The surface this antibody Fv covered was largely helical, with a basic stretch, an acidic helix and several leucines, bordered by strands and loops. It belonged to an archaeal protein containing the N-terminal domain of the PadR transcription regulators. Every structure here was predicted, and each mutation's effect was judged from the modelled interface, with nothing measured.

The target sequence was: MFVAMFVDIEHPHEHYKPYHHHPHHKDVEPPPLPPIRGLLSLAILCLIKQKPTYGSQVYQDLKEKFGLAAPRPLIYTLLRRLEKGGLVTSTWEIPESGPARRVYRITEEGLDILKDAAVKLREIIPLIEKIIKAIEEN

The starting Fv was: VH: QVQLVQSGAEVKKPGASVKVSCKASGYIFIFFIIHWVRQAPGQGLEWMGRILPLLGITKYAPRLQDRVTMTRDTSTSTVYMELSSLRSEDTAVYYCARQEGRSFLYWGQGTTVTVSS VL: DVVMTQSPLSLPVTLGQPASISCKSSQSLLTINDYTLLNWFQQRPGQSPRRLIYEASKRSSGVPDRFSGSGSGTDFTLKISRVEAEDVGVYYCMQSLVSPKTFGQGTRLEIK

This is the structural model for those sequences.
Amino acid sequence: MFVAMFVDIEHPHEHYKPYHHHPHHKDVEPPPLPPIRGLLSLAILCLIKQKPTYGSQVYQDLKEKFGLAAPRPLIYTLLRRLEKGGLVTSTWEIPESGPARRVYRITEEGLDILKDAAVKLREIIPLIEKIIKAIEEN
Amino acid sequence: QVQLVQSGAEVKKPGASVKVSCKASGYIFIFFIIHWVRQAPGQGLEWMGRILPLLGITKYAPRLQDRVTMTRDTSTSTVYMELSSLRSEDTAVYYCARQEGRSFLYWGQGTTVTVSS
Amino acid sequence: DVVMTQSPLSLPVTLGQPASISCKSSQSLLTINDYTLLNWFQQRPGQSPRRLIYEASKRSSGVPDRFSGSGSGTDFTLKISRVEAEDVGVYYCMQSLVSPKTFGQGTRLEIK
């Protein structure tokens, strides 16, 4: 219900000035994004773990299962990065109707990363709880 | 374009710790696994572990897991490998390597660590 | 752990002659998508490893076509069709299917 509050912070609505500050000063992406893009990448990886999937289905499932409304261009960018990094692999498949789709499948490395990520995330939960408590006391 | 530049050689005594850095450039740091591999003099290659900088997600070789720690600093695009309780058999060249797909394509230049009394 | 076994460990070769290095894994390196995660690296004296072959048979960019990889399942071969002086070094196979990633013992190629 209230999980949607994580999805609209630094998604490229319109006021993402930090993301396109100076295109001519480097050939790499801007400075590391807030933790939300890290969590978004892990959520996408979780969806692909459950079943092979494609970009438009990832968009839908992020909203339905995680309450995350991410722009489609960002989702496709993250999928390509996950593949280049070895956590997913993809093949072109032609459905009975409609255009060919790139179907993503999790790799053994991706499964291993998710297992280790759960350990790391579990260590963070107490910190988040302490921050929430501190906010509510004021 | 992808570069991995490691810190300089280290000489340590047994029982000390060493921390080797690997500065990455030319790609988006948080999305790619960095592996650490070492090579004792005249010996083969030994995988030590890996880190995905995204949340600092680590896995260590079981032989080393009690002594090795891998961390990262996203603001400097740098990963670190720290090996504690050093022994003479830890004398080796230490390499970082970036995963590309399901393989190791880019390697740092290596860091010589010498452990001697 | 997946054990990688190379043979021979020492390979003296005459310039211009072919060379062949065997690598065997203790388990299959085949993924669900029918490709094989076996890699070959060359380490020249005093240098970092350089990837030659990935996915058992794919040559990395900039690697001369005299290098070729073959094999499937558990048995793999690196071939050099015509050895040149710059090929001196140690050659390692590595499996990248599961952690810990594991290397063969290395094969030292020398010109005799």

Numbering ran sequentially along each chain. Antibody residues carry HC or LC, for heavy or light chain, and unprefixed residues are the target's.

At the outset, the first HC loop lay against Arg81 and Lys84. The second set hydrophobic side chains against Gly38, Leu42, Ile113 and Leu121, while HC Arg50 and HC Lys59 paired with Asp112 and Asp116. The third hydrogen-bonded to the backbone of Lys84 and Gly85, and LC Lys101 paired with Glu109.

The first design, HC L54T/HC G101E, ranked far lower than the start. HC Leu54 had rested on Gly38 and Leu42, and HC Gly101 had bonded backbone to backbone with Lys84. The variant could not be placed reliably, so the cause stayed uncertain.

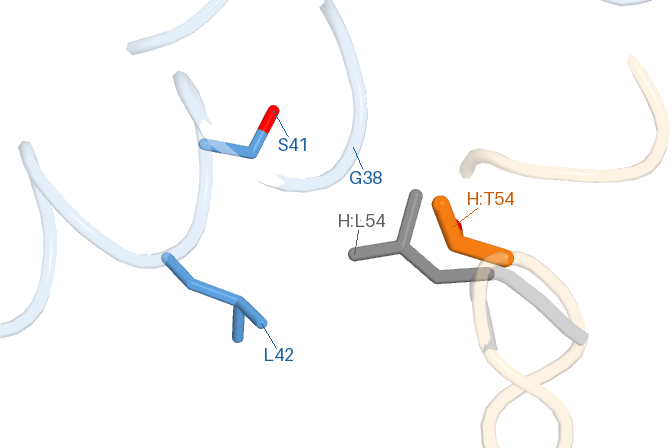
HC L54T is overlaid on the earlier pose near Gly38, Ser41 and Leu42, with the old side chain gray, the new one orange and target residues blue. Each close-up shows one of several predicted models, with close polar atoms joined by dashes; the text goes by what most predictions agree on, which may be fewer bonds.

HC G101E/LC S99N was predicted to be severely damaging. LC Asn99 gained a hydrogen bond to Asp112, but HC Glu101 lost the backbone bond to Lys84. A carboxylate may have been unwelcome so near Glu83.

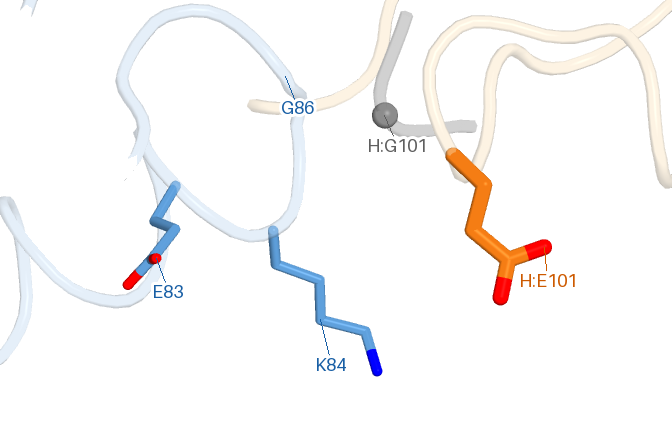
HC G101E is shown with Glu83, Lys84 and Gly86.

HC L55M/HC R98Y/LC K101V fell far below the start. HC Leu55 had touched Leu121, HC Arg98 had grazed Lys84, and LC Lys101 had formed a salt bridge with Glu109. Valine could not supply that charge, a plausible cost, although no trustworthy pose emerged.

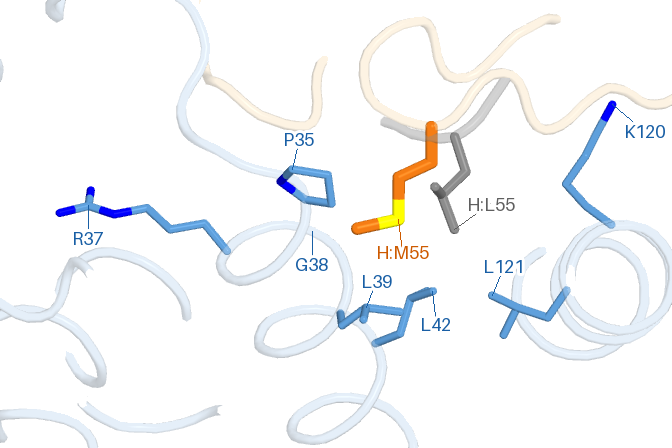
HC L55M is superimposed on the earlier pose beside Gly38, Leu42, Lys120 and Leu121.

With HC F31W/HC L55E/LC Y35Q, the design ranked much lower. The mutations enlarged the ring that had met Leu78 and Arg81, put a charge where leucine had met Leu121, and removed a tyrosine near Thr89. The modelled complex was too uncertain to show which mattered.

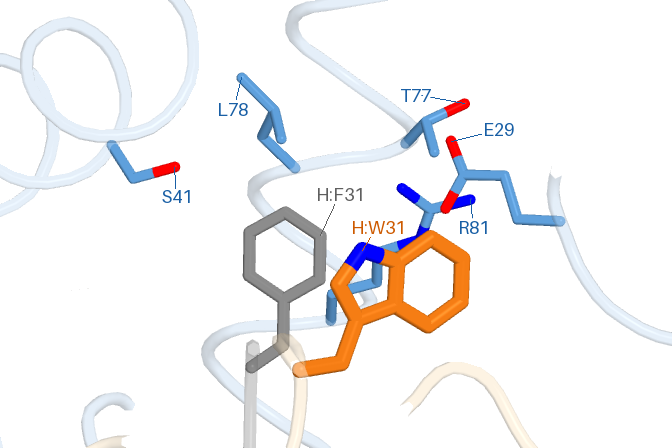
HC F31W is laid onto the earlier pose near Ser41, Leu78 and Arg81.

HC G101R/LC T31S was predicted to be advantageous and became the current lead. HC Arg101 kept the backbone bond to Lys84 and added a hydrogen bond to the backbone of Glu83, a reach that glycine lacked. LC Ser31, like the threonine, only brushed Glu108, while LC Asn33 gained contact with Thr107. The arginine seemed the likelier contributor, but it was not tested alone.

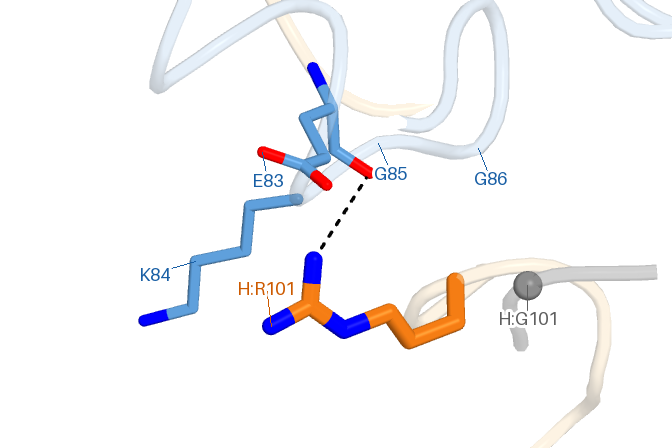
HC G101R appears beside Glu83, Lys84, Gly85 and Gly86.

HC Q99H/LC S31Y ranked lower than the current lead. LC Tyr31 made fuller contact with Glu108, and HC His99 settled against Glu109, giving up glutamine's bond to the Gly85 backbone. The Fv shifted and HC Arg101 lost its backbone bond to Lys84, so the new packing may have come at the expense of the third HC loop.

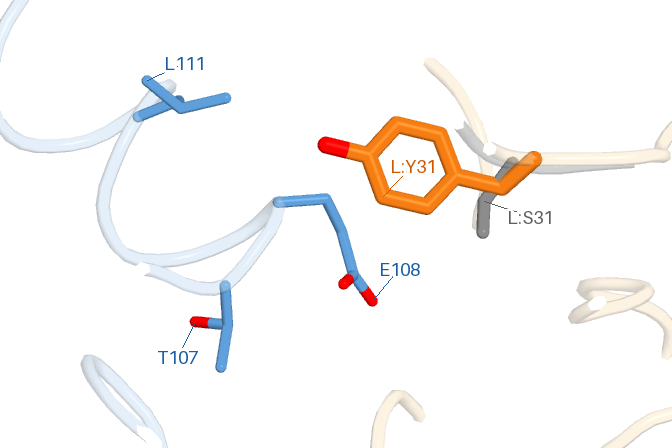
LC S31Y is shown near Thr107, Glu108 and Leu111, with the old binder laid onto the new pose.

HC F31D/HC F104I/LC I32E ranked higher, and all three mutations were carried forward. HC Asp31 traded phenylalanine's contacts with Arg37 and Leu78 for a salt bridge to Arg81, a natural partner for an acid. LC Glu32 kept the backbone hydrogen bond with Glu108, and HC position 104 had no stable target contact before or after. The pose also moved, bringing HC Gln99 to Glu109, so the credit could not be assigned.

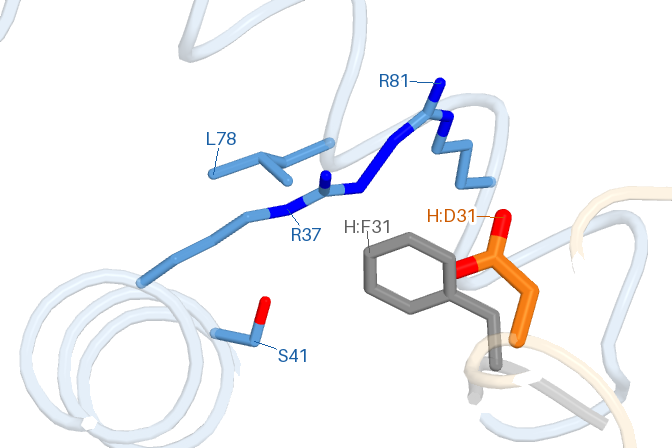
HC F31D is drawn with Arg37, Ser41, Leu78 and Arg81.

For HC F29Y/HC T58H/LC K101R, the prediction was damaging. LC Arg101 preserved the bridge to Glu109, HC Tyr29 stayed off the target, and HC His58 remained marginal to Asp116. Those contacts explained little, though a shift in pose separated HC Ile28 from Arg81 and HC Ile57 from Ile113.

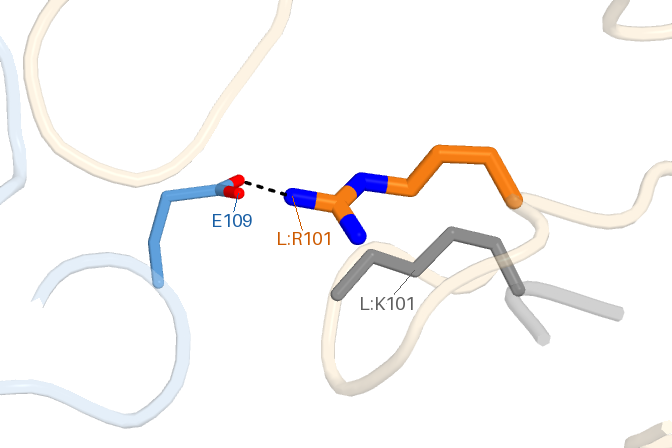
LC K101R is shown beside Glu109.

HC L55Q/HC R101Q ranked far below the current lead. HC Gln101 retained the contacts with Lys84. HC Leu55 had by then been lying on Gly38 and Leu42, whereas its replacement moved to Ile113 and made a backbone hydrogen bond with Lys120. Withdrawing leucine from a nonpolar patch was a plausible cause.

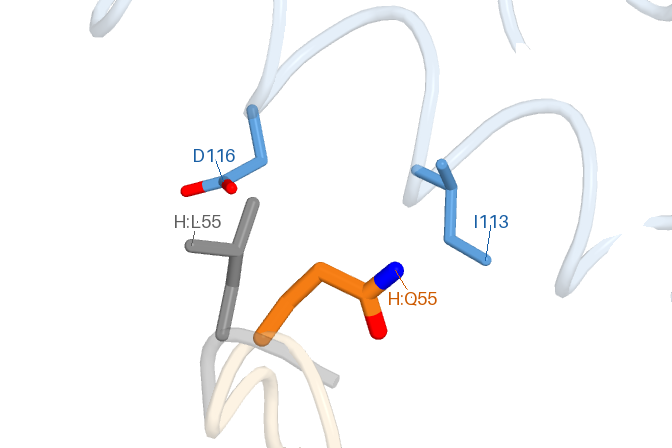
HC L55Q appears with Ile113 and Asp116, the old binder superimposed on the new pose.

HC D31H/HC R102Q ranked higher and took over as the current lead. HC His31 stayed against Arg81 without the salt bridge, and HC Gln102 exchanged arginine's hydrogen bond to Thr89 for packing against Thr107. As the pose adjusted, LC Asn33 reached Arg105. These contacts did not clearly explain the gain, but they suggested that the bridge to Arg81 was dispensable.

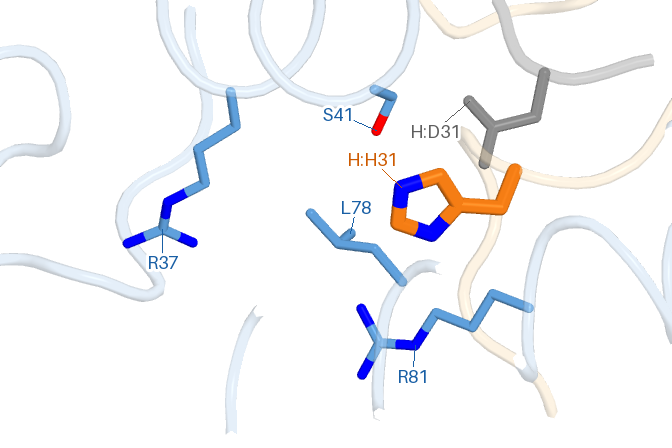
HC D31H is shown among Arg37, Ser41, Leu78 and Arg81.

HC I28E/LC N33T was predicted to be tolerated, ranking about level with the current lead, and was not kept. HC Glu28 added a salt bridge to Arg81, while LC Thr33 gained Thr89 but lost asparagine's bond to the Ile106 backbone. The gains and losses may have cancelled.

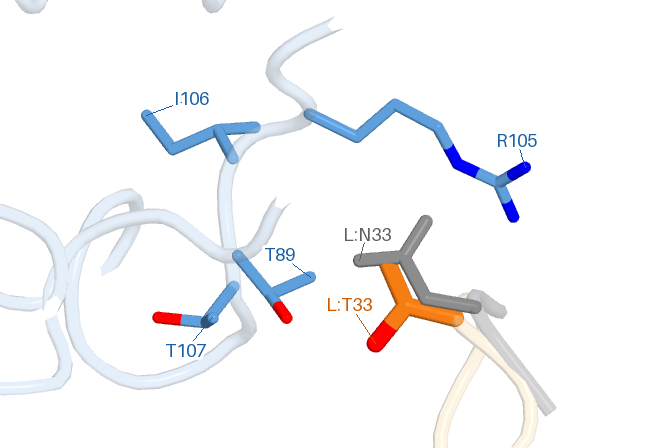
LC N33T is drawn with Thr89, Arg105, Ile106 and Thr107.

HC R98D/LC Y35D came out lower in the ranking. HC Asp98 lost arginine's faint contact with Lys84, and the short LC Asp35 scarcely reached Thr89, where the tyrosine ring had rested. HC Glu100 also came away from Lys84, so looser packing at both sites may have contributed.

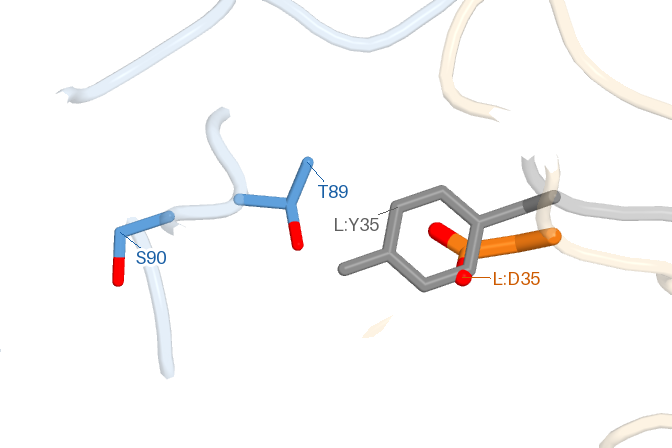
LC Y35D appears next to Thr89 and Ser90.

HC F32Y/LC N33W/LC L97K was predicted to be damaging. HC Tyr32 still covered Lys84 and Gly85, and LC Trp33 kept asparagine's partners while adding Pro52. LC Lys97, despite its complementary charge, largely lost leucine's contact with Glu108, perhaps because packing counted for more than charge there.

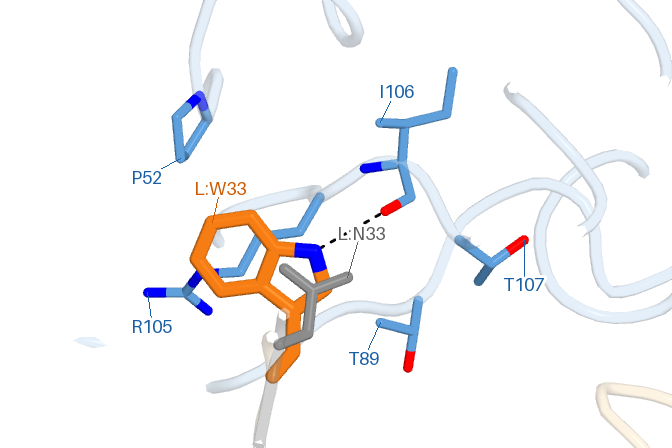
LC N33W is shown with Pro52, Thr89, Arg105 and Ile106.

The design carrying HC L54W/HC R101N ranked lower. HC Trp54 extended from Gly38 to Leu42. HC Asn101 kept the backbone bond to Lys84 and bonded to the Glu83 backbone, but no longer lay against Lys84. With contacts gained as well as lost, the structure offered no clear explanation.

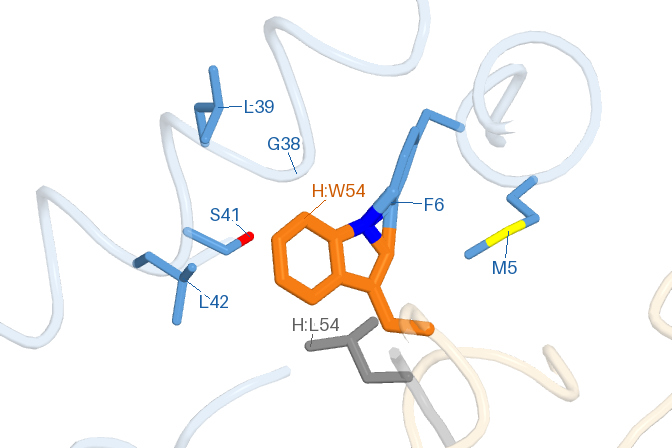
HC L54W is drawn near Gly38, Leu39, Ser41 and Leu42.

HC I57V/HC Q99L ranked below the current lead. The shorter HC Val57 held Asp116 and Ala117 but lost Ile113, and HC Leu99 only skimmed Glu109, which glutamine had pressed against. Either reduced hydrophobic contact or the loss of a polar amide could have been responsible.

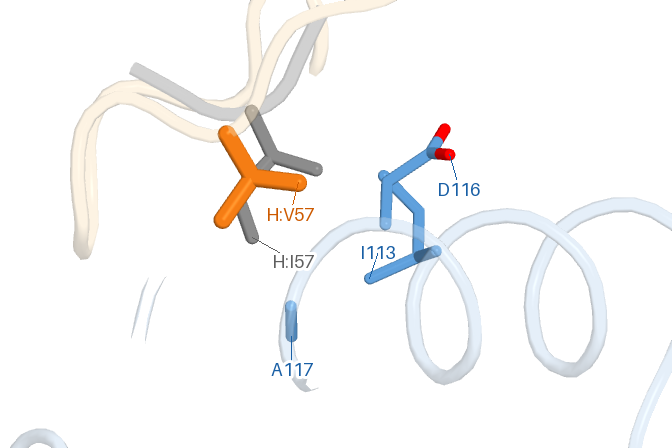
HC I57V appears with Ile113, Asp116 and Ala117.

The best design overall therefore carried HC F31H/HC G101R/HC R102Q/HC F104I/LC T31S/LC I32E. It ranked far higher than the start, and its interface was predicted with confidence.

Its sequence was: VH: QVQLVQSGAEVKKPGASVKVSCKASGYIFIHFIIHWVRQAPGQGLEWMGRILPLLGITKYAPRLQDRVTMTRDTSTSTVYMELSSLRSEDTAVYYCARQERQSILYWGQGTTVTVSS VL: DVVMTQSPLSLPVTLGQPASISCKSSQSLLSENDYTLLNWFQQRPGQSPRRLIYEASKRSSGVPDRFSGSGSGTDFTLKISRVEAEDVGVYYCMQSLVSPKTFGQGTRLEIK

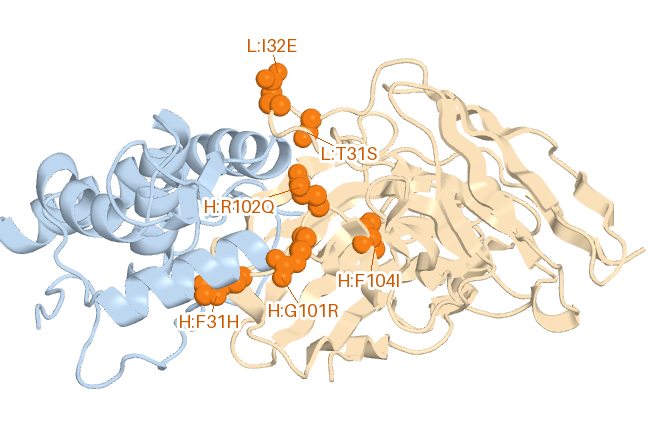
The whole final complex is shown with the target pale blue, the binder pale orange and the side chains that differ from the start as orange spheres.

So what did this target want? Along the acidic helix, the predictions favored designs that kept positive charges, with HC Arg50 and HC Lys59 facing Asp112 and Asp116, and LC Lys101 facing Glu109. Hydrophobic residues sat alongside: HC Ile33, HC Leu52 and HC Ile57 around Ile113, HC Leu54 and HC Leu55 toward Gly38 and Leu121, and LC Leu97 against Glu108. Several of these were never varied, so their importance rested on modelled contacts alone.

On the basic stretch, the favored combination put HC His31 against Arg81, with aromatic HC Phe32 and long, positive HC Arg101 against Lys84. Near the strands, it used neutral amides, HC Gln102 and LC Asn33, and the ring of LC Tyr35. Since mutations always came in groups, the cautions were tentative. The predictions disfavored designs with glutamate at HC 101, aspartate at HC 98 and LC 35, or replacements for HC Leu54, HC Leu55, HC Gln99 or LC Lys101, and an added salt bridge or larger ring did not guarantee a higher rank.